# Editing a minibinder against an archaeal ArsR-type protein

The target is an HTH arsR-type domain-containing protein from a Thermoproteota archaeon, possibly just one domain of it. Its site is largely helical, mixing nonpolar side chains with charged ones, several of them arginines.

Target sequence: MNVDLLTEIMRGRGQKYRILLLAAEREVSREDVASSFGITVQAAGKELKELREMFLLEERARPNRKVYGLTELGKTVVESVRSAEQRISSEMRDKAMKIAERRLNELEARIRLAHERAEKMRKLGRDCSAVIREIERMKRERDILLRRMGKMGLRR

The starting binder has 70 residues in three helices: MSESEKKIKKLRKELRRLIDELFRAIQQKDKEKVKEVLQEIVDVIIEILDEAGSDEGVDFILEIVEFFFA

Computed backbone of the complex, before any changes:
Amino acid sequence: MNVDLLTEIMRGRGQKYRILLLAAEREVSREDVASSFGITVQAAGKELKELREMFLLEERARPNRKVYGLTELGKTVVESVRSAEQRISSEMRDKAMKIAERRLNELEARIRLAHERAEKMRKLGRDCSAVIREIERMKRERDILLRRMGKMGLRR
Amino acid sequence: MSESEKKIKKLRKELRRLIDELFRAIQQKDKEKVKEVLQEIVDVIIEILDEAGSDEGVDFILEIVEFFFA
């Protein structure tokens, strides 16, 4: 089920929320967002337009360029999310990491057993394509899990 | 399904409801409602983390933590 729901609140916590954080420090242009996040100026403009339509950013007049700053609602969202981050203790992060490590170990064990099963089937001349597809699916899940575990460790 | 898994499933439904409330509060420019709903969302997330250990919840738990700690 749908872990993406929390991401939808912040619509790309890595991008929309980070744009709001950048705007909390200083006014931002499309070019600022594009260079900060490695995206096109067109894509940055779309993100800024969406945040403005959500009433979280407002356009501000500057000579020679269009810039955006936080609305009062945008400040409230940033403040509330930062307050929420403070409420989640390092103990909860450690618990989440421990759970991820347990799942990783389970996945790796299942991958080893599936490889052994495929090898046994191959020696018997059996079609093991379904087992190989299962192995590939589990490897993708493992890679996603490893990427997420790395991100958690980077915040320390 | 274990009792823990049932509780997490119920909490995920509540989280979805709260997310919908958050978007509505943002559209209405209701700053106090936004603060209130975000705090309720955090309360639900903490409760999910307290119940963590279910295979069904692992990816969800990790995305929540990634949201706050990544």
């Amino acid at each position: 089920m749908n872990v993406d729901l929390l991401t939808e609140i912040m619509r790309g916590r890595g991008q929309k929320y980070r744009i709001l954080l950048l705007a909390a420090e200083r006014e931002v242009s499309r070019e600022d967002v594009a260079s900060s996040f490695g995206i096109t100026v067109q894509a940055a403009g779309k993100e800024l337009k969406e945040l403005r339509e959500m009433f979280l950013l407002e356009e501000r007049a500057r000579p020679n360029r269009k810039v955006y700053g936080l609305t009062e609602l945008g400040k409230t969202v940033v403040e509330s999310v930062r307050s929420a981050e403070q409420r989640i203790s390092s103990e909860m992060r450690d618990k989440a990491m421990k759970i991820a490590e347990r799942r990783l170990n389970e996945l790796e064990a299942r991958i080893r057993l599936a490889h052994e099963r495929a090898e046994k089937m191959r020696k018997l001349g059996r079609d093991c394509s379904a087992v190989i597809r299962e192995i590939e699916r589990m490897k993708r899940e493992r890679d996603i899990l490893l990427r997420r575990m790395g991100k958690m460790g980077l915040r320390r | 399904m274990s009792e823990s898994e049932k509780k997490i499933k119920k909490l995920r439904k509540e989280l979805r409801r709260l997310i919908d409330e958050l978007f509505r509060a943002i559209q209405q420019k209701d700053k106090e409602k936004v603060k209130e709903v975000l705090q309720e969302i955090v309360d639900v997330i903490i409760e999910i983390l307290d119940e963590a250990g279910s295979d069904e919840g692992v990816d969800f738990i990790l995305e929540i933590v990634e949201f706050f700690f990544a």

All structures and outcomes are computed rather than measured, with changes in binding taken from how a structure prediction model scores each variant's interface.

## Candidate 1

What does D50Y + E63R + F67I do to the starting design?

Computed binding goes down, and the start remains the running best. In the original, binder F67 on helix 3 rests against target M10 and R13, while binder D50 and E63 only graze the target. The candidate cannot be placed reliably, so the responsible edit is unknown.

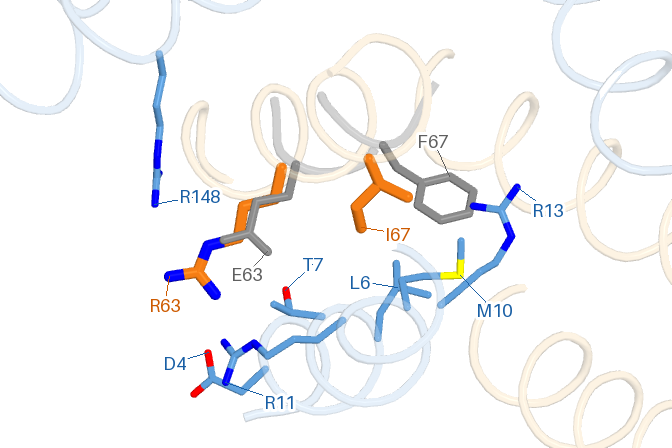
E63R + F67I, with old side chains gray, new ones orange, and target residues including M10, R13 and R148 blue. The close-ups each come from a single predicted structure, whose polar contacts are dashed; a bond that most other predictions lack is treated as absent in the text.

## Candidate 2

How does R12K + E66Y + F67R fare?

It scores below the start and is dropped. The edits alter the binder's contacts with target M1, R148 and M10/R13, respectively. Tyrosine cannot keep binder E66's salt bridge to target R148, a plausible cost, though there is no dependable structure to confirm it.

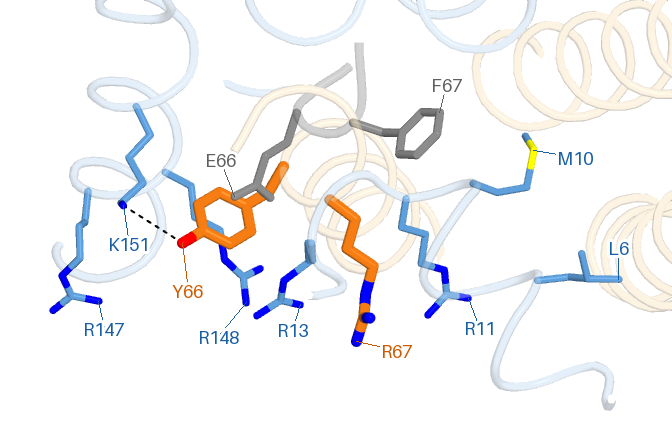
E66Y + F67R near target M10, R13 and R148.

## Candidate 3

What follows from V42S + I45M + D55Y?

The set is predicted to destabilize the complex and is not kept. It removes the binder loop's D55 from beside the like-charged target E106, but also puts polar serine on helix 2 where V42 meets target A84 and R87. Lost nonpolar packing may matter, although the new arrangement is uncertain.

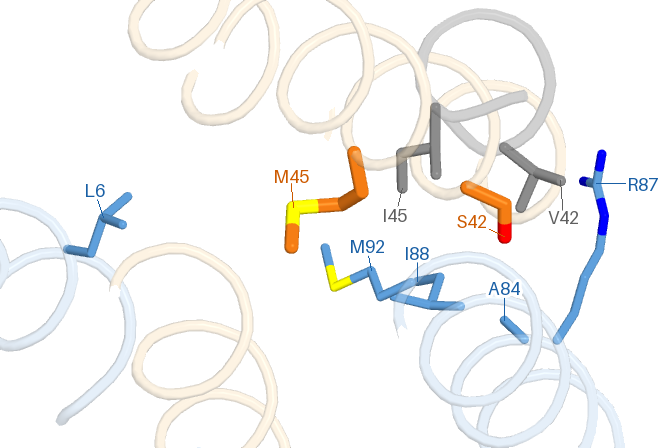
V42S + I45M beside target A84, R87 and I88.

## Candidate 4

Does K29Q change anything?

Computed binding is essentially unchanged, so the start stays. Glutamine in this binder loop lies against target F55 as lysine does, and binder L62 gains contact with target R148. The positive charge appears dispensable here.

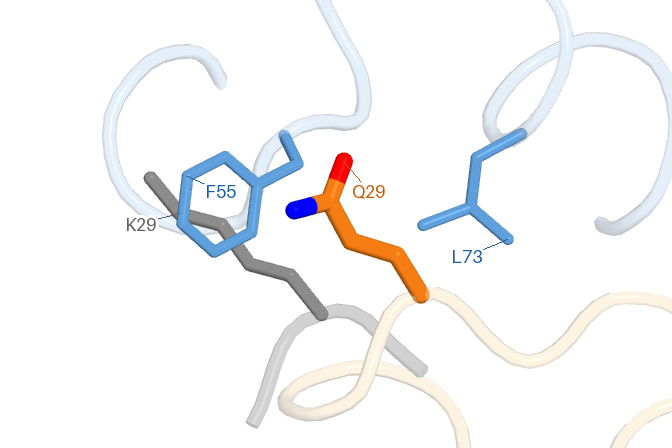
K29Q beside target F55 and L73.

## Candidate 5

What comes of E40Q + V42A + F69R?

It is superior by the score, and all three edits enter the running best. The binder shifts, and its smaller A42 sits against target A84 and I88 instead of A84 and R87. Binder Q39 now hydrogen-bonds to target R87 and binder V34 meets target V77, while binder R12 leaves target M1.

On helix 3, F69's packing with target R93 gives way to R69 lying along target R155 and hydrogen-bonding to its backbone, despite the like charge of R93 nearby. Binder position 40 has no lasting contact either way. This comparison alone cannot divide the credit.

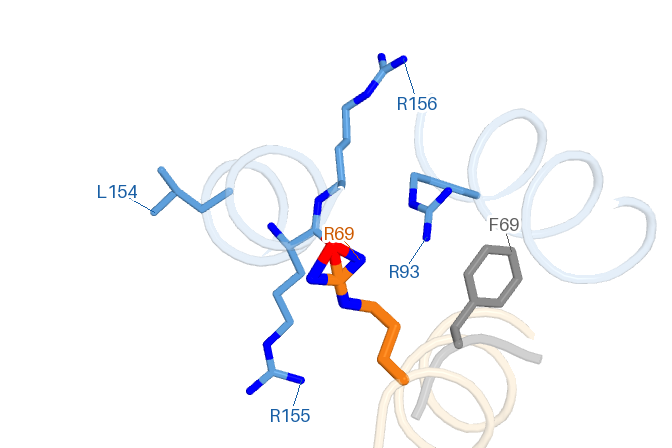
F69R near target R93 and R155, with the old binder laid onto the new pose.

## Candidate 6

Where does D43N + V58I + R69V land?

It scores below the running best and is set aside. Binder I58 adds target A100 and R103 to the existing I99 contact. However, binder N43 offers target R87 a hydrogen bond in place of a salt bridge, and binder positions 69 and 66 lose their polar links to target R155. Those losses may outweigh the extra packing.

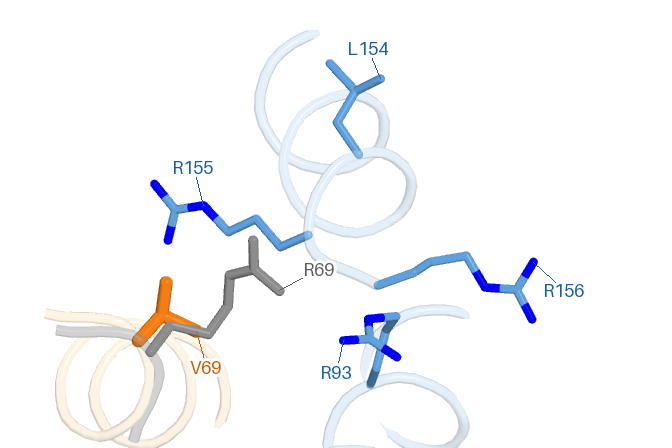
R69V near target R93 and R155.

## Candidate 7

What is the effect of Q27N + K31W + I64A?

Computed binding goes down sharply, and none is retained. Beforehand, binder K31 lies against target L73 and T76, binder I64 meets target M92, and binder Q27 only brushes the surface. Tryptophan could crowd the first patch and alanine leave a gap at the second, but no trustworthy pose emerges to test either idea.

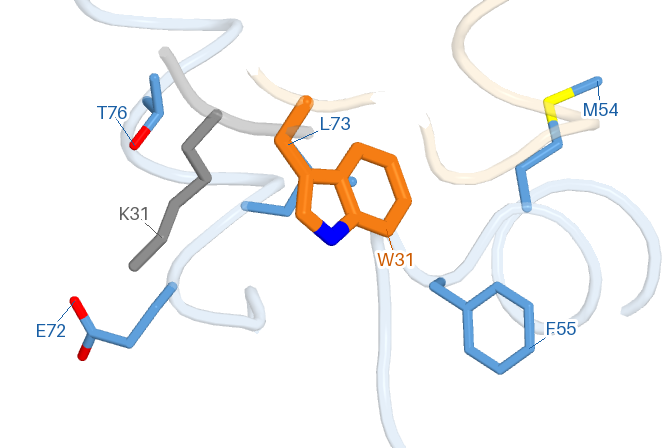
K31W among target E72, L73 and T76.

## Candidate 8

How does Q39K + G53Y + D59L compare?

It scores about level with the running best, which stands. In a shifted pose, binder position 39 loses its hydrogen bonds to target S83 and R87, and binder Y53 finds no steady partner. D59L trades a salt bridge with target R148 for packing against target A96 and I99. Binder E63 takes over that bridge, so gains and losses may cancel.

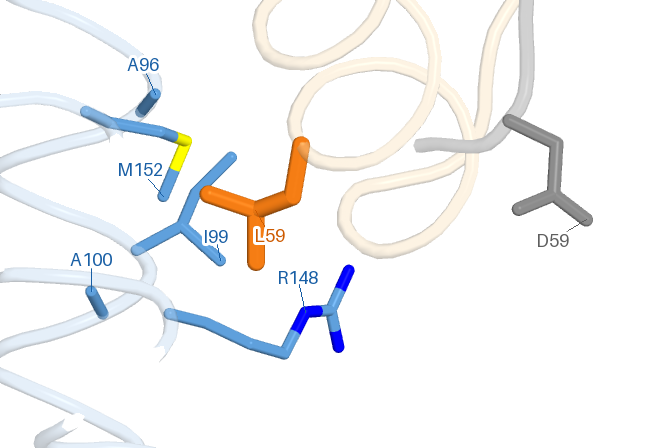
D59L near target A96, I99 and R148, with the old binder laid onto the new pose.

## Candidate 9

What happens with I19L alone?

The result is expected to be a weaker binder, so isoleucine stays. On helix 1, I19 skims target M10, whereas leucine settles against target L6. The binder moves and loses contacts with target L73, V77 and R155, suggesting that side-chain branching here affects how the whole binder sits.

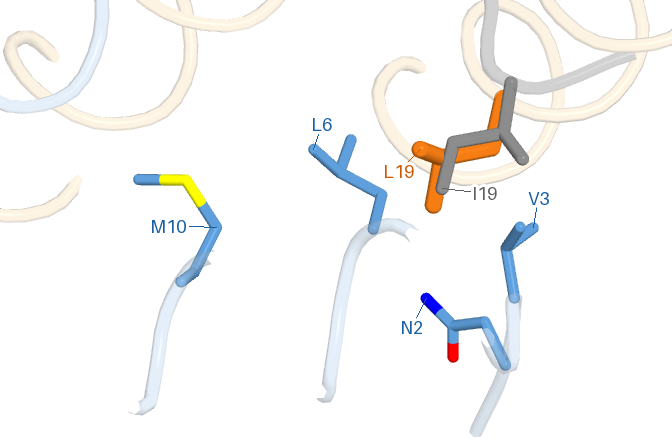
I19L beside target L6 and M10.

## Candidate 10

What does I19V + V34I + L38S bring?

Computed binding holds roughly steady, and the edits are not adopted. Binder V19 makes only glancing contacts. On helix 2, I34 reaches target T76 as well as V77, while S38 keeps target S80 but loses V81. Added packing, including binder V65 against target M152, may offset that loss and the lost links to target R155.

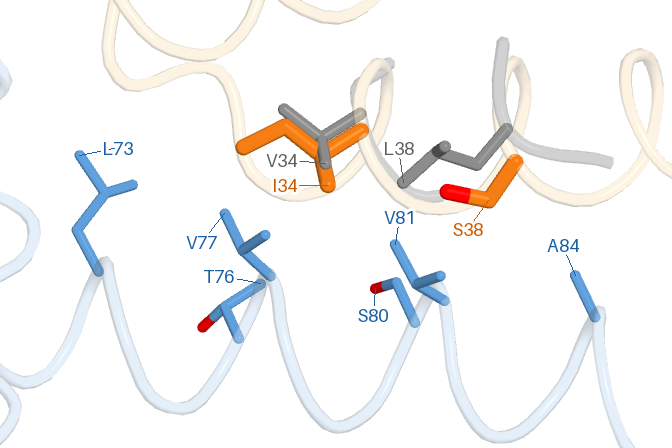
V34I + L38S along target T76, V77, S80 and V81.

## Candidate 11

How does the complex respond to F67E?

The edit is predicted to stabilize it and joins the running best. By now binder F67 only grazes target M10 and R13, and glutamate has no persistent contact. Elsewhere, binder F23 gains target M10 and binder V65 gains target M152, while links to target I88 and R155 are lost. The contacts do not clearly explain the gain; perhaps a charged side chain suits this poorly buried spot better than an aromatic ring.

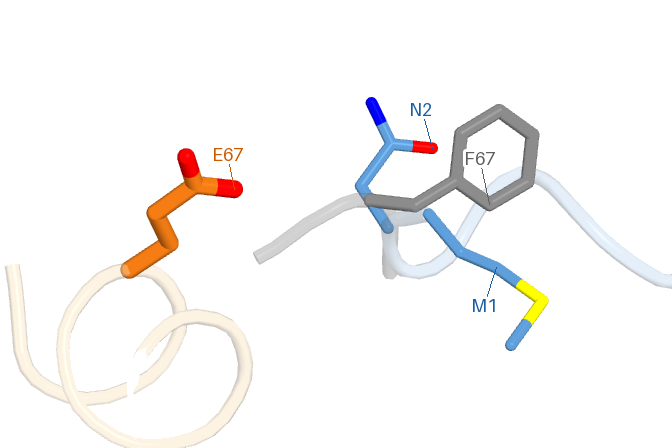
F67E with target M1 and N2, the old binder laid onto the new pose.

## Candidate 12

What about I19L + K35N + V65M?

It is inferior by the score and is discarded. Binder L19 loses isoleucine's packing with target I9, and binder N35 exchanges target T76 for a hydrogen bond to S80. Binder M65 meets only target M92, where valine spans R93, A96 and M152. Since I19L alone also lowers computed binding in candidate 9, it may contribute here.

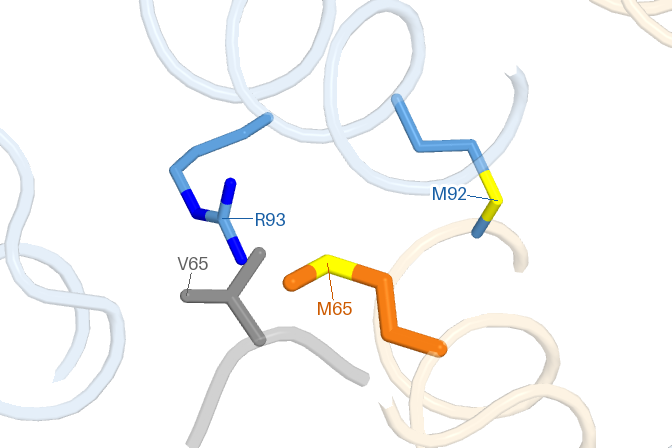
V65M by target M92 and R93, with the old binder laid onto the new pose.

## Candidate 13

What does A42V do on its own?

It scores far below the running best, so alanine stays. Binder A42 fits against target A84 and I88, and with valine no reliable complex is found. The helices probably now approach too closely for a branched side chain. The starting design accommodates valine, so this preference seems to depend on the surrounding edits.

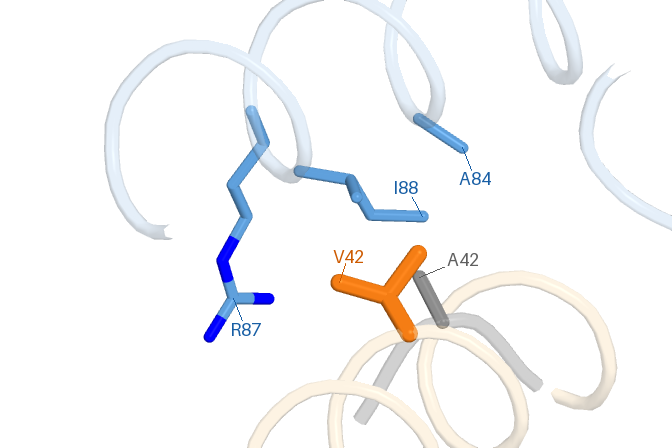
A42V facing target A84, R87 and I88.

## Candidate 14

How does F23D + K29F + R69V turn out?

It is expected to be a much weaker binder and goes no further. In the running best, binder F23 covers target M10 and M54, binder K29 touches target F55 and L73, and binder R69 sits near target R93. Aspartate between two methionines is a likely liability, but three edits and an unresolved pose leave that unproven.

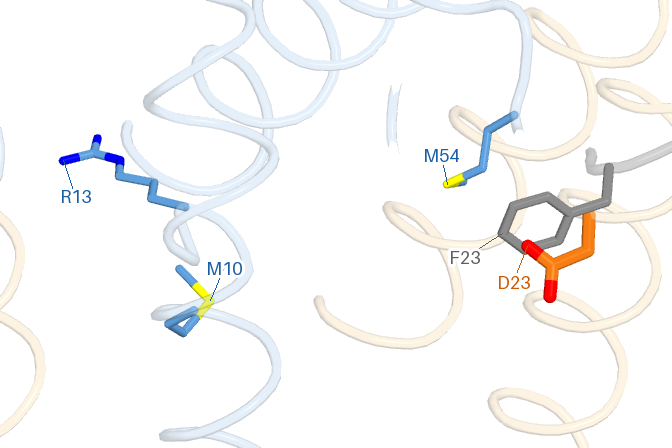
F23D near target M10, R13 and M54.

## Candidate 15

What results from I46D + I64V + R69F?

The trio is predicted to destabilize the complex greatly, leaving the running best unchanged. Binder I46 lies against target I88 and E91, so aspartate would face both a nonpolar group and a like charge. I64V shortens a side chain touching target M1 and M92, while R69F removes a charge near target R93. Without a credible pose, I46D is only a suspect.

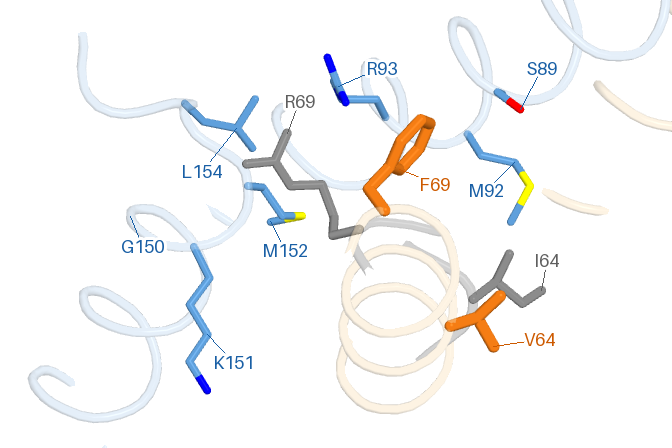
R69F + I64V near target M92, R93 and M152.

## Candidate 16

Where does F23W + K31A + R69E stand?

It is far inferior by the score and is not carried forward. Binder E69 turns a like-charge pairing with target R93 into a salt bridge. Yet binder W23 keeps target M54 while losing M10, and binder A31 keeps target T76 while losing L73. Binder K29 and I64 lose packing too, and the new bridge apparently cannot compensate.

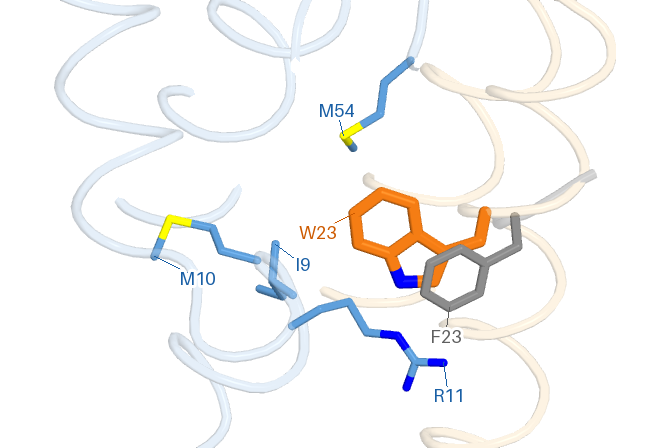
F23W by target M10 and M54, with the old binder laid onto the new pose.

## Candidate 17

What difference does V34Q make?

Computed binding goes down steeply, so valine is retained. Binder V34 on helix 2 rests on target V77, and the glutamine variant has no convincing placement. A longer, polar side chain probably fits this nonpolar contact poorly, which agrees with isoleucine being tolerated in candidate 10.

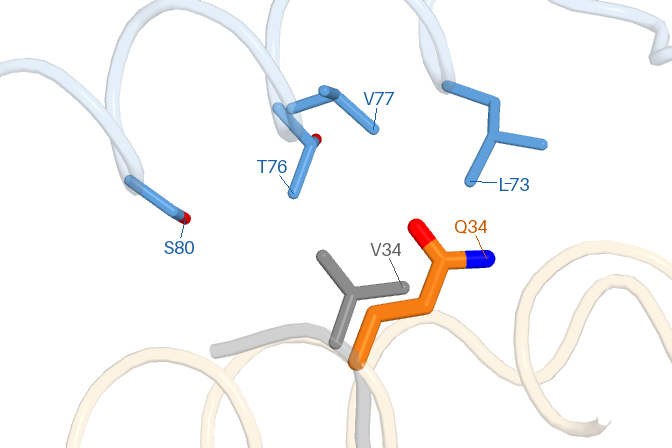
V34Q near target T76 and V77, with the variant laid onto the earlier design's pose.

## Candidate 18

How does I19F perform?

It scores about the same, and the running best keeps isoleucine. The ring maintains contact with target I9 and adds target R11, but binder helix 3 loses contacts with target M1, A96 and R103. There seems to be room for an aromatic group, with no net benefit from this one.

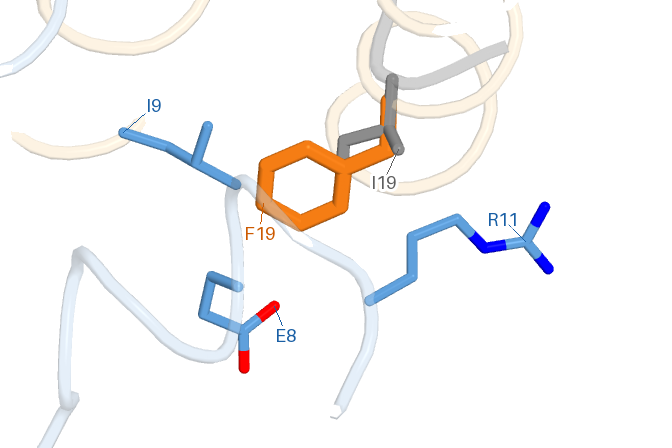
I19F beside target E8, I9 and R11.

## Candidate 19

What is the outcome of I19Y + V58P + I61F?

It scores above the running best and replaces it. On helix 3, F61 spreads across target M92, K95, A96 and I99, where isoleucine reaches only A96. Binder position 58 moves from target I99 and R103 to A96 and A100, and position 19 from target I9 to G12.

Binder R16 gains a salt bridge to target E8, and binder I48 and L49 meet target L5 and I9, although some contacts with target M10, S89 and M152 go. The broad ring may fill the surface better, and proline often suits a helix's first turn, but no edit is tested separately.

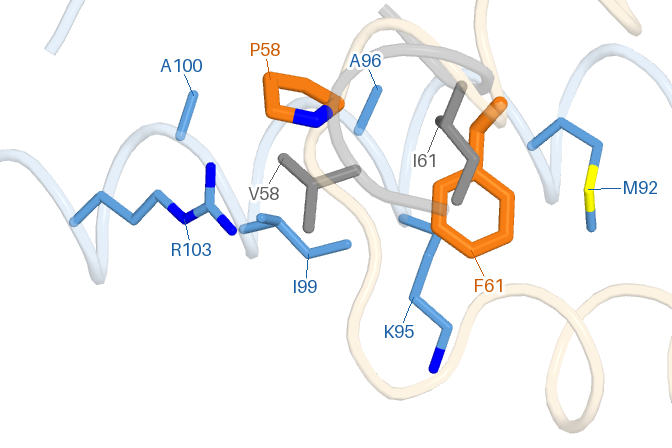
V58P + I61F against target M92, K95, A96, I99 and A100, with the old binder laid onto the new pose.

## What does this target want from a binder?

Candidate 19 is the overall best, scoring far above the start with a confidently predicted interface. It carries I19Y + E40Q + V42A + V58P + I61F + F67E + F69R.

Final sequence: MSESEKKIKKLRKELRRLYDELFRAIQQKDKEKVKEVLQQIADVIIEILDEAGSDEGPDFFLEIVEEFRA

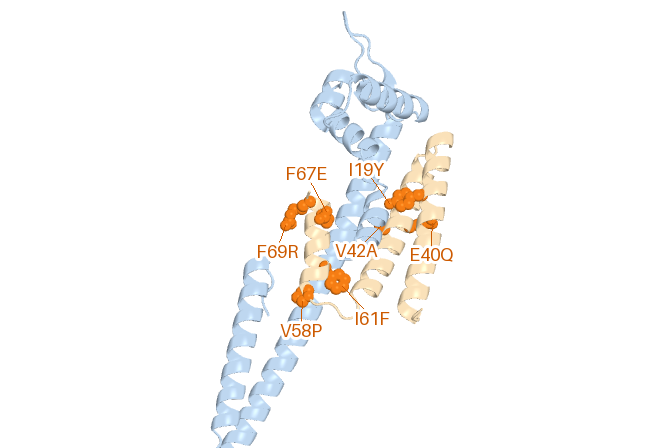
The whole final complex, with the target pale blue, the binder pale orange and side chains that differ from the start as orange spheres.

The predictions favor a closely fitted, nonpolar face on binder helix 2. Single edits give the clearest evidence: small alanine at 42 against target A84 and I88, and an aliphatic residue at 34 against target V77. Combined edits suggest keeping binder F23 on target M54, K31 along target L73 and T76, and I46 on target I88. Beside this packing, binder D43 and Q39 provide polar partners for target R87.

On helix 3, the best-scoring design covers the target's M92 to A100 stretch with P58, F61, I64 and V65, though their individual contributions are unresolved. Glutamate is favored over phenylalanine at binder position 67. Elsewhere on the binder, position 29 accepts glutamine and position 19 accepts aromatic rings.

In this pose, the predictions argue against valine at binder position 42, glutamine at 34 and leucine at 19. More tentatively, they disfavor aspartate at 23 or 46, and giving up established packing for an added salt bridge.